User: The target is a glutaredoxin domain-containing protein: MTSLLRRIFGRKPTAEHLTFTVYTRKQCGCCHKAIDVLEGFRKRYGFRIETVDVDDDPELVAKYDTEVPVVAVDGKVRFRGQVNPALLERLLVAEAARDAAE

The starting minibinder is: NNKGLTKNQQDQAEMLEESLRWLMKMLKYYKKILKMIRMLKKEAIKSGSASKEVLRDFNEMIRMVIKMIKKTKRRQKIDAKMLKAIQ

Predicted complex (target, then binder):
């Protein structure tokens, strides 16, 4: 019976299936802060971070103009302007639980 | 009501609703595990295979699952409060 607990509680759920895309600009203090928040959780949850400079793509400028940084998770925008650490944790806990249920 | 929610507030509410749905599923899962462990403990006592060490192991498992249930309920309260503050 002790091995059942080890299987349930000894396996750390991760979010390695997730890719976070950060739409950013050069010389963007808020963008750096958003990335720092993501990095604080990445070691625990293992997700990928991709950065995209919006100024390299006119369509992205049109989409995200004054909203940068924009953080999308697997194509779905989740944060605009800043990353709330409490909400990021809620998202990651939910996604890690979903992955572990497989 | 939802009058005047910004894009950020709409996104935050959606994330909290998703989290609450998953926390409900987690709570149901932990309750099922607790029921199963209690049943296995009862069967071990009935069959005479419940040594002092085996009973200690069952009790520790029960305690840990109850802890996870309490943690899940606490997180539900936090998320529900945050969602209410947006709406």
């Amino acid at each position: 019976m002790t091995s059942l607990l080890r299987r349930i509680f000894g396996r750390k759920p991760t979010a390695e299936h997730l890719t976070f895309t950060v739409y950013t600009r050069k010389q963007c203090g808020c963008c750096h802060k958003a990335i720092d928040v993501l990095e604080g959780f990445r070691k625990r949850y293992g997700f990928r971070i991709e950065t995209v400079d919006v100024d390299d793509d006119p369509e992205l400028v049109a989409k995200y103009d004054t909203e940068v940084p924009v953080v999308a998770v697997d194509g779905k925008v989740r944060f605009r302007g800043q990353v709330n650490p409490a909400l990021l944790e809620r998202l990651l806990v939910a996604e890690a639980a979903r992955d572990a249920a497989e | 009501n939802n009058k005047g929610l910004t894009k950020n507030q709409q996104d935050q509410a959606e994330m909290l609703e998703e989290s609450l749905r998953w926390l409900m599923k987690m709570l149901k899962y932990y309750k099922k595990i607790l029921k199963m462990i209690r049943m296995l403990k009862k069967e071990a006592i009935k069959s005479g295979s419940a040594s002092k060490e085996v009973l200690r192991d069952f009790n520790e498992m029960i305690r840990m699952v109850i802890k996870m249930i309490k943690k899940t309920k606490r997180r539900q309260k936090i998320d529900a409060k945050m969602l209410k503050a947006i709406q």

Expert: All structures and effects on binding here are predictions, so they may be mistaken.

User: What do the binder mutations Q12R and I33F do? In helix 1, Q12 rests on target L87, and I33 grazes target I8.

Expert: Predicted affinity falls. No reliable bound arrangement emerges, so contacts cannot show which larger side chain is responsible. The starting sequence remains the working design.

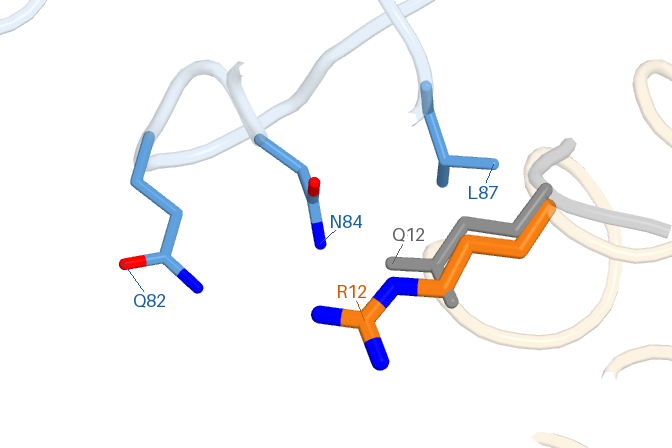
Q12R near target Q82, N84 and L87, with the old side chain gray, the new one orange and target residues blue. These views use one predicted model apiece and draw its polar contacts as dashes; the text goes by what most predictions agree on, which may be fewer bonds.

User: And W22L with R75D? W22 lies against target R98, and R75, in helix 2, against target R90.

Expert: The modelled interface improves, and this becomes the working design. L22 keeps the R98 contact, while D75 forms a salt bridge and a backbone hydrogen bond with R90. Binder L16 also reaches R90, and binder M26 and Y29 reach target A101. Turning charge repulsion into attraction probably helps, though neither mutation is tested alone.

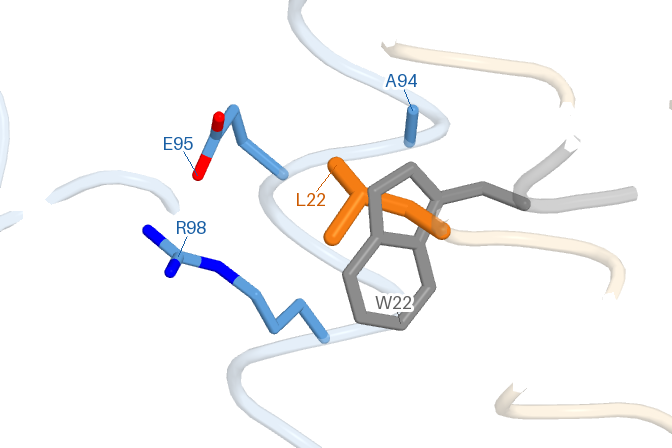
W22L beside target A94, E95 and R98.

User: What about D11P and M68K? D11 pairs with target R80, and M68 touches target F9.

Expert: This variant comes out behind in the prediction. P11 touches target R78 but loses the salt bridge, K68 has no stable partner, and binder N8 loses its hydrogen bond to the R80 backbone. Proline may distort helix 1 as well as removing a useful charge.

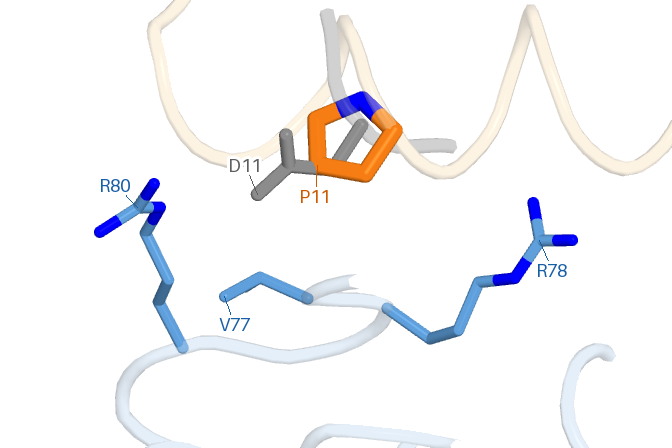
D11P near target V77, R78 and R80.

User: L16 sits against target L87 and R90. How does L16I fare?

Expert: It is predicted to impair binding, and the binder cannot be placed with confidence. Isoleucine branches closer to the backbone, which may suit this helical site less well.

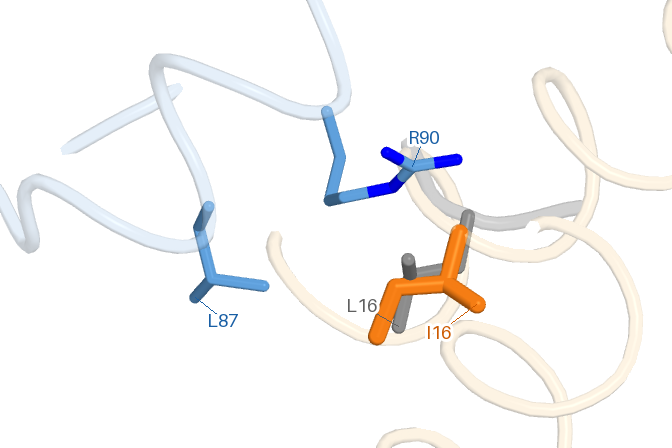
L16I beside target L87 and R90.

User: What happens with M15Q and F58I? M15 nestles among target R78, L87 and L91, while F58 now has no lasting contact.

Expert: Predicted affinity decreases, with no dependable model of the complex. A polar amide plausibly suits the target leucines poorly, but F58I could contribute too.

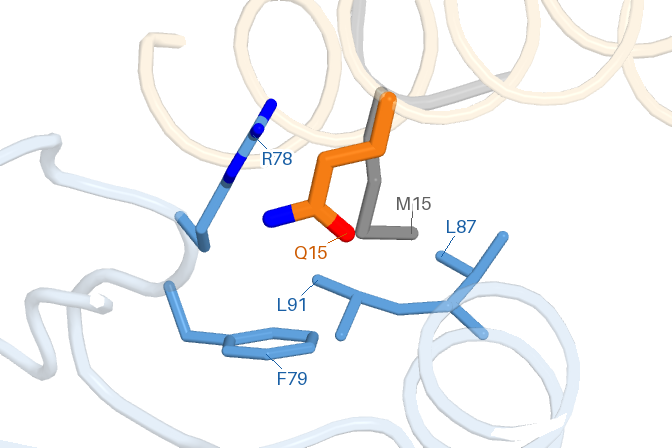
M15Q overlaid on the earlier design's pose, with target R78, F79, L87 and L91.

User: Q12 touches target L87. What does Q12H do?

Expert: Predicted affinity is about unchanged, so the mutation is not kept. H12 retains L87 and adds target F79, while binder M26 and Y29 leave target A101. The gain and losses may cancel.

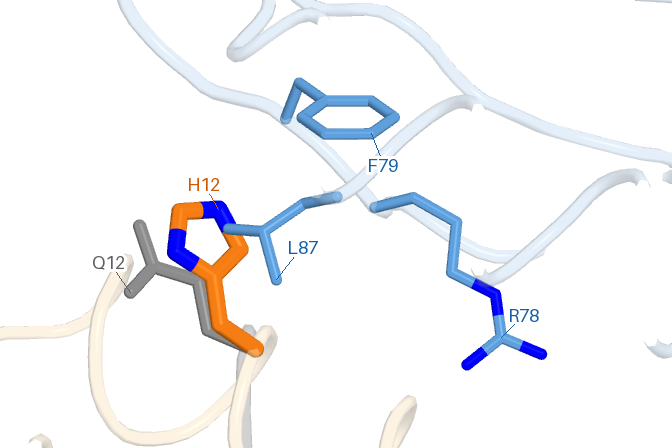
Q12H near target R78, F79 and L87.

User: And M64F with D75E? M64 meets target F9, and D75 bonds to target R90.

Expert: The prediction is roughly level, and the working design stays. F64 still meets F9, and E75 keeps the R90 bonds while reaching target V93; binder Y29 loses target A101. Either acid seems able to serve the arginine.

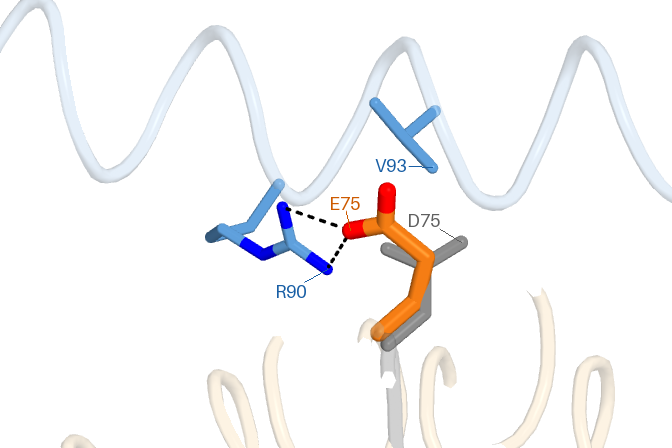
D75E beside target R90 and V93.

User: V65, in helix 2, only brushes target F9. What about V65I?

Expert: Predicted binding hardly moves, so valine stays. The larger isoleucine settles against F9, but binder M82 loses target L87, perhaps offsetting that.

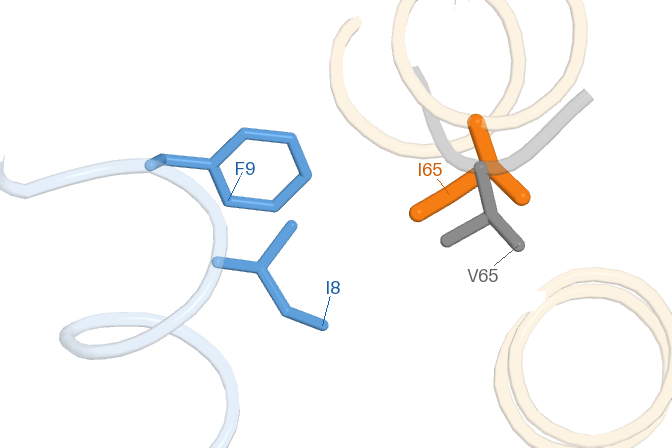
V65I near target I8 and F9.

User: How do E18Q and L23M fare? E18 forms a salt bridge with target R78, and L23 skims target A97.

Expert: They make little difference to predicted affinity and are dropped. Q18 only grazes R78, and M23 only grazes target R90. Binder M15 loses R78, and binder M26 and Y29 lose target A101. These contacts, including the bridge, appear dispensable here.

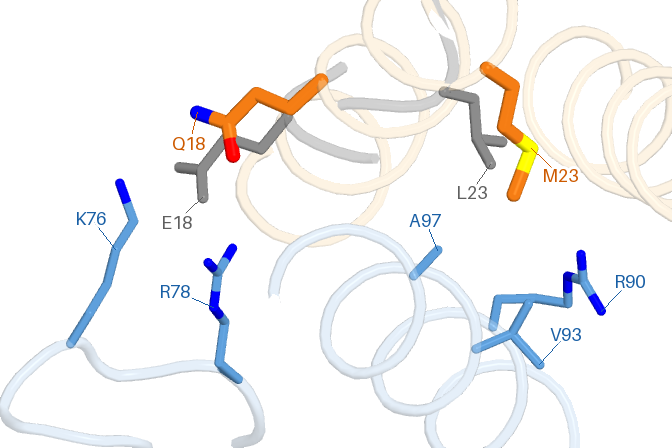
E18Q and L23M with target K76, R78, R90, V93 and A97.

User: What of E14R and Y29F? E14 pairs with target K76, and Y29 touches target A101.

Expert: Modelled binding is much the same, and neither is kept. R14 gives up the salt bridge and brushes target R78, while F29 has no steady partner. Neither original contact looks essential.

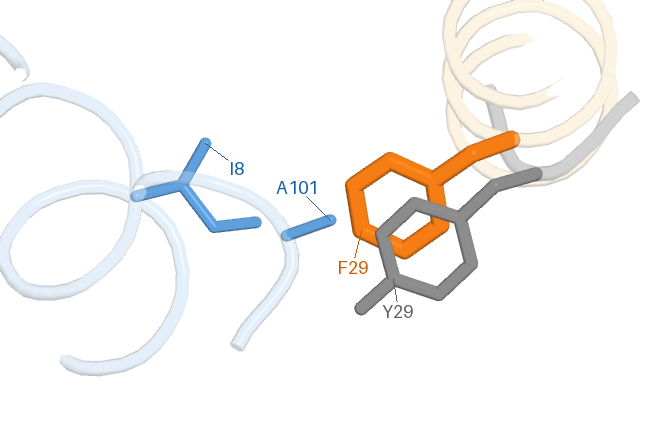
Y29F with target I8 and A101.

User: And E14Y with M26L? E14 bridges to target K76, and M26 lies across target A97 and A101.

Expert: The modelled interface deteriorates. Y14 leans on target K76 and R78 without a salt bridge, L26 keeps only A97, and binder E18 sits near the like-charged target E95. Since the E14R variant tolerates losing the bridge, tyrosine's bulk, leucine's shorter reach or that repulsion seem likelier causes.

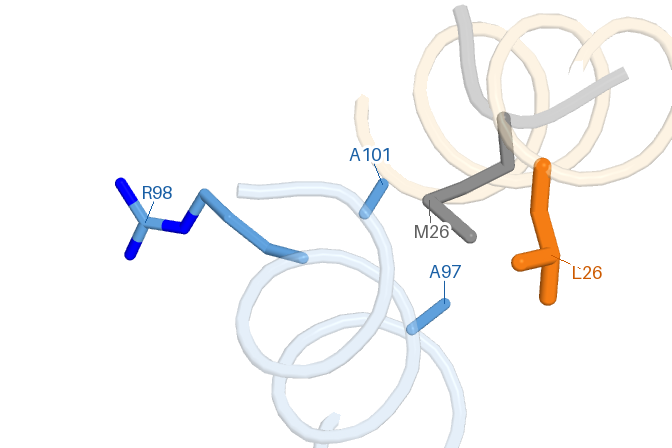
M26L near target A97, R98 and A101.

User: What do E18D and K71Q do? E18 pairs with target R78, while K71 has no stable target contact.

Expert: Predicted affinity holds about steady, leaving the working design as it is. The shorter D18 bridges to both target K76 and R78, and Q71 stays unengaged. Position 18 again seems tolerant.

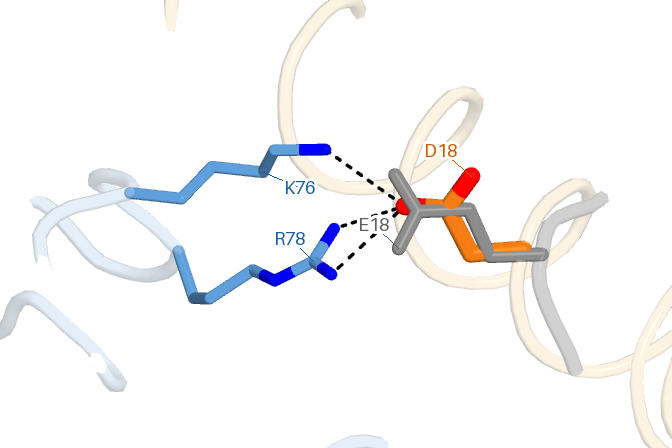
E18D beside target K76 and R78.

User: How about D11Y and L22Y? D11 bridges to target R80, and L22 rests on target R98.

Expert: Predicted affinity falls sharply, and no trustworthy bound structure results. Both variants that replace D11 do worse, suggesting that its charge matters, but each carries another mutation, and tyrosine at 22 may share the blame.

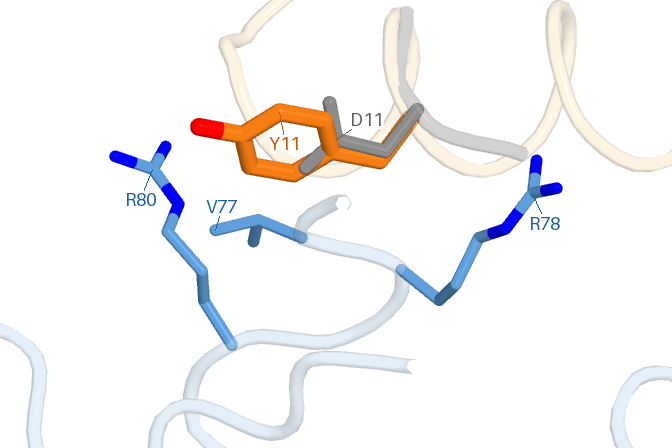
D11Y near target V77, R78 and R80.

User: D75 bonds to target R90, and I78 lies against it. What happens with D75I and I78K?

Expert: The pair is predicted to impair binding. I75 touches R90 without the polar bonds, and K78 makes no lasting contact. Binder M15 gains target F79, but binder L16 loses R90 and the contacts with target A101 go. Removing an acid and adding a positive charge near the arginine is probably unfavorable.

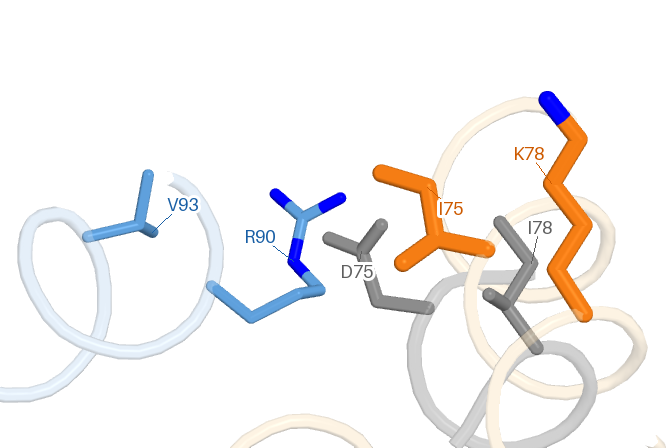
D75I and I78K beside target R90 and V93.

User: And K7W? K7 forms a salt bridge with target E67 and lies against the like-charged target R80.

Expert: Predicted affinity decreases. W7 still touches R80 but cannot pair with E67, so that bridge seems to outweigh any repulsion from the arginine.

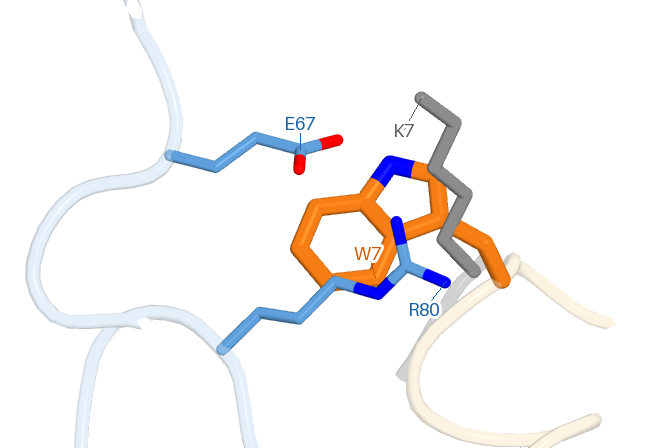
K7W near target E67 and R80.

User: Q76, in helix 2, has no consistent target contact. What does Q76I do?

Expert: Predicted affinity rises, and Q76I joins the working design. I76 has no steady target partner either, so contacts do not explain the gain. It might stabilize the binder's own fold.

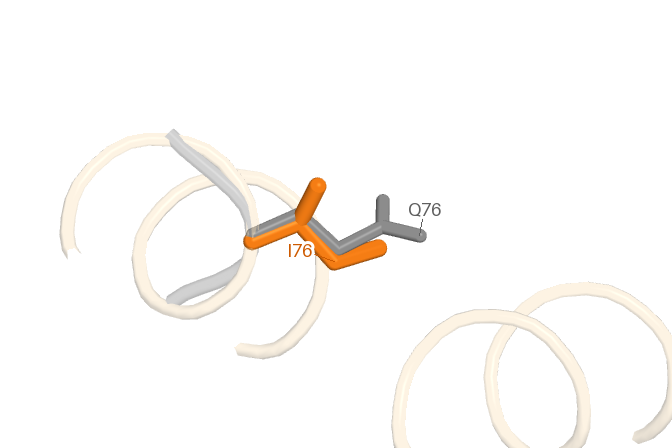
Q76I, with no target residue close enough to draw.

User: What about L16F and Y29I? L16 touches target L87 and R90, and Y29 touches target A101.

Expert: The variant comes out behind in the prediction. F16 keeps both partners, but I29 disengages and binder M82 loses L87, although binder E60 gains target L5. Together with L16I, this hints that leucine's shape suits position 16, though Y29I may contribute.

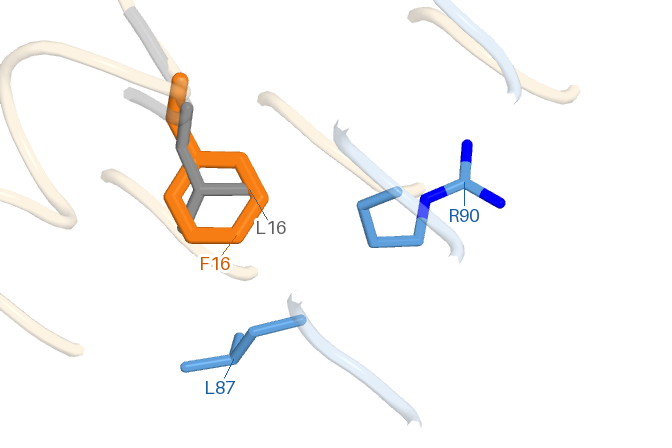
L16F beside target L87 and R90.

User: How do L23F and M68K fare? L23 now rests on target A94, and M68 has no stable contact.

Expert: Predicted affinity increases greatly, making this the working design. F23 covers target V93 and A94, and K68 lies against target F9, while binder M26 and Y29 lose target A101. The larger ring plausibly buries more nonpolar surface, and lysine's long chain can lie along an aromatic ring. M68K also appears in the losing D11P variant, but neither pairing isolates its effect.

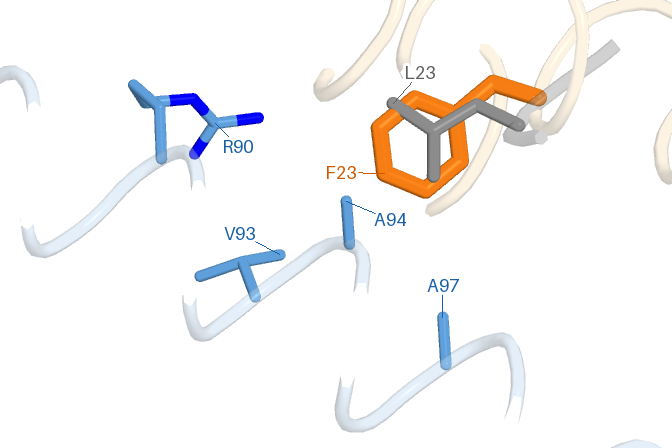
L23F near target R90, V93, A94 and A97.

User: Which design is best overall, and what does this target want from a binder?

Expert: The best carries W22L, L23F, M68K, R75D and Q76I. It comes out far ahead of the start in the prediction, with a confidently modelled interface: NNKGLTKNQQDQAEMLEESLRLFMKMLKYYKKILKMIRMLKKEAIKSGSASKEVLRDFNEMIRMVIKKIKKTKRDIKIDAKMLKAIQ

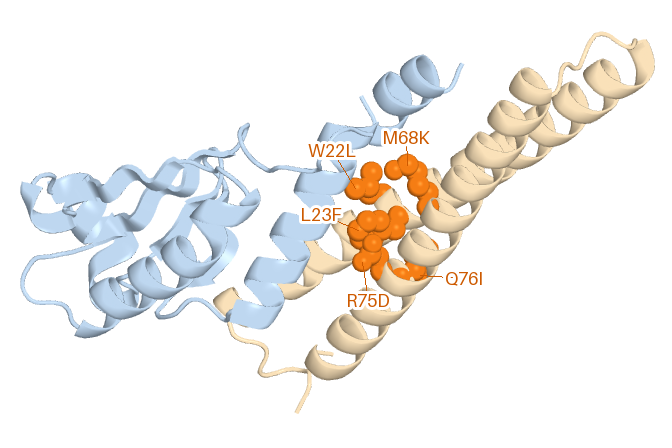
The final complex, with the target pale blue, the binder pale orange and side chains that differ from the start as orange spheres.

The predictions favor complementary charges around a nonpolar center. On helix 1, that means lysine at 7 for target E67, with N8 and an acid at 11 for target R80. Binder M15 and L16 supply hydrophobic side chains for target L87, with M15 also reaching L91. Farther along, leucine at 22 and phenylalanine at 23 cover the target helix around V93, A94 and R98.

On helix 2, they favor either acid at 75 facing target R90, which binder I78, D79 and M82 also surround. Binder M61, M64 and K68 offer long side chains to target L5 and F9, and isoleucine at 76 appears to help indirectly. Binder positions 18 and 29 tolerate conservative changes.

The predictions argue against positive charge near target R90, losing the charges at binder 7 or 11, a polar residue at 15, or reshaping L16. Several of these lessons rest on paired mutations and remain tentative.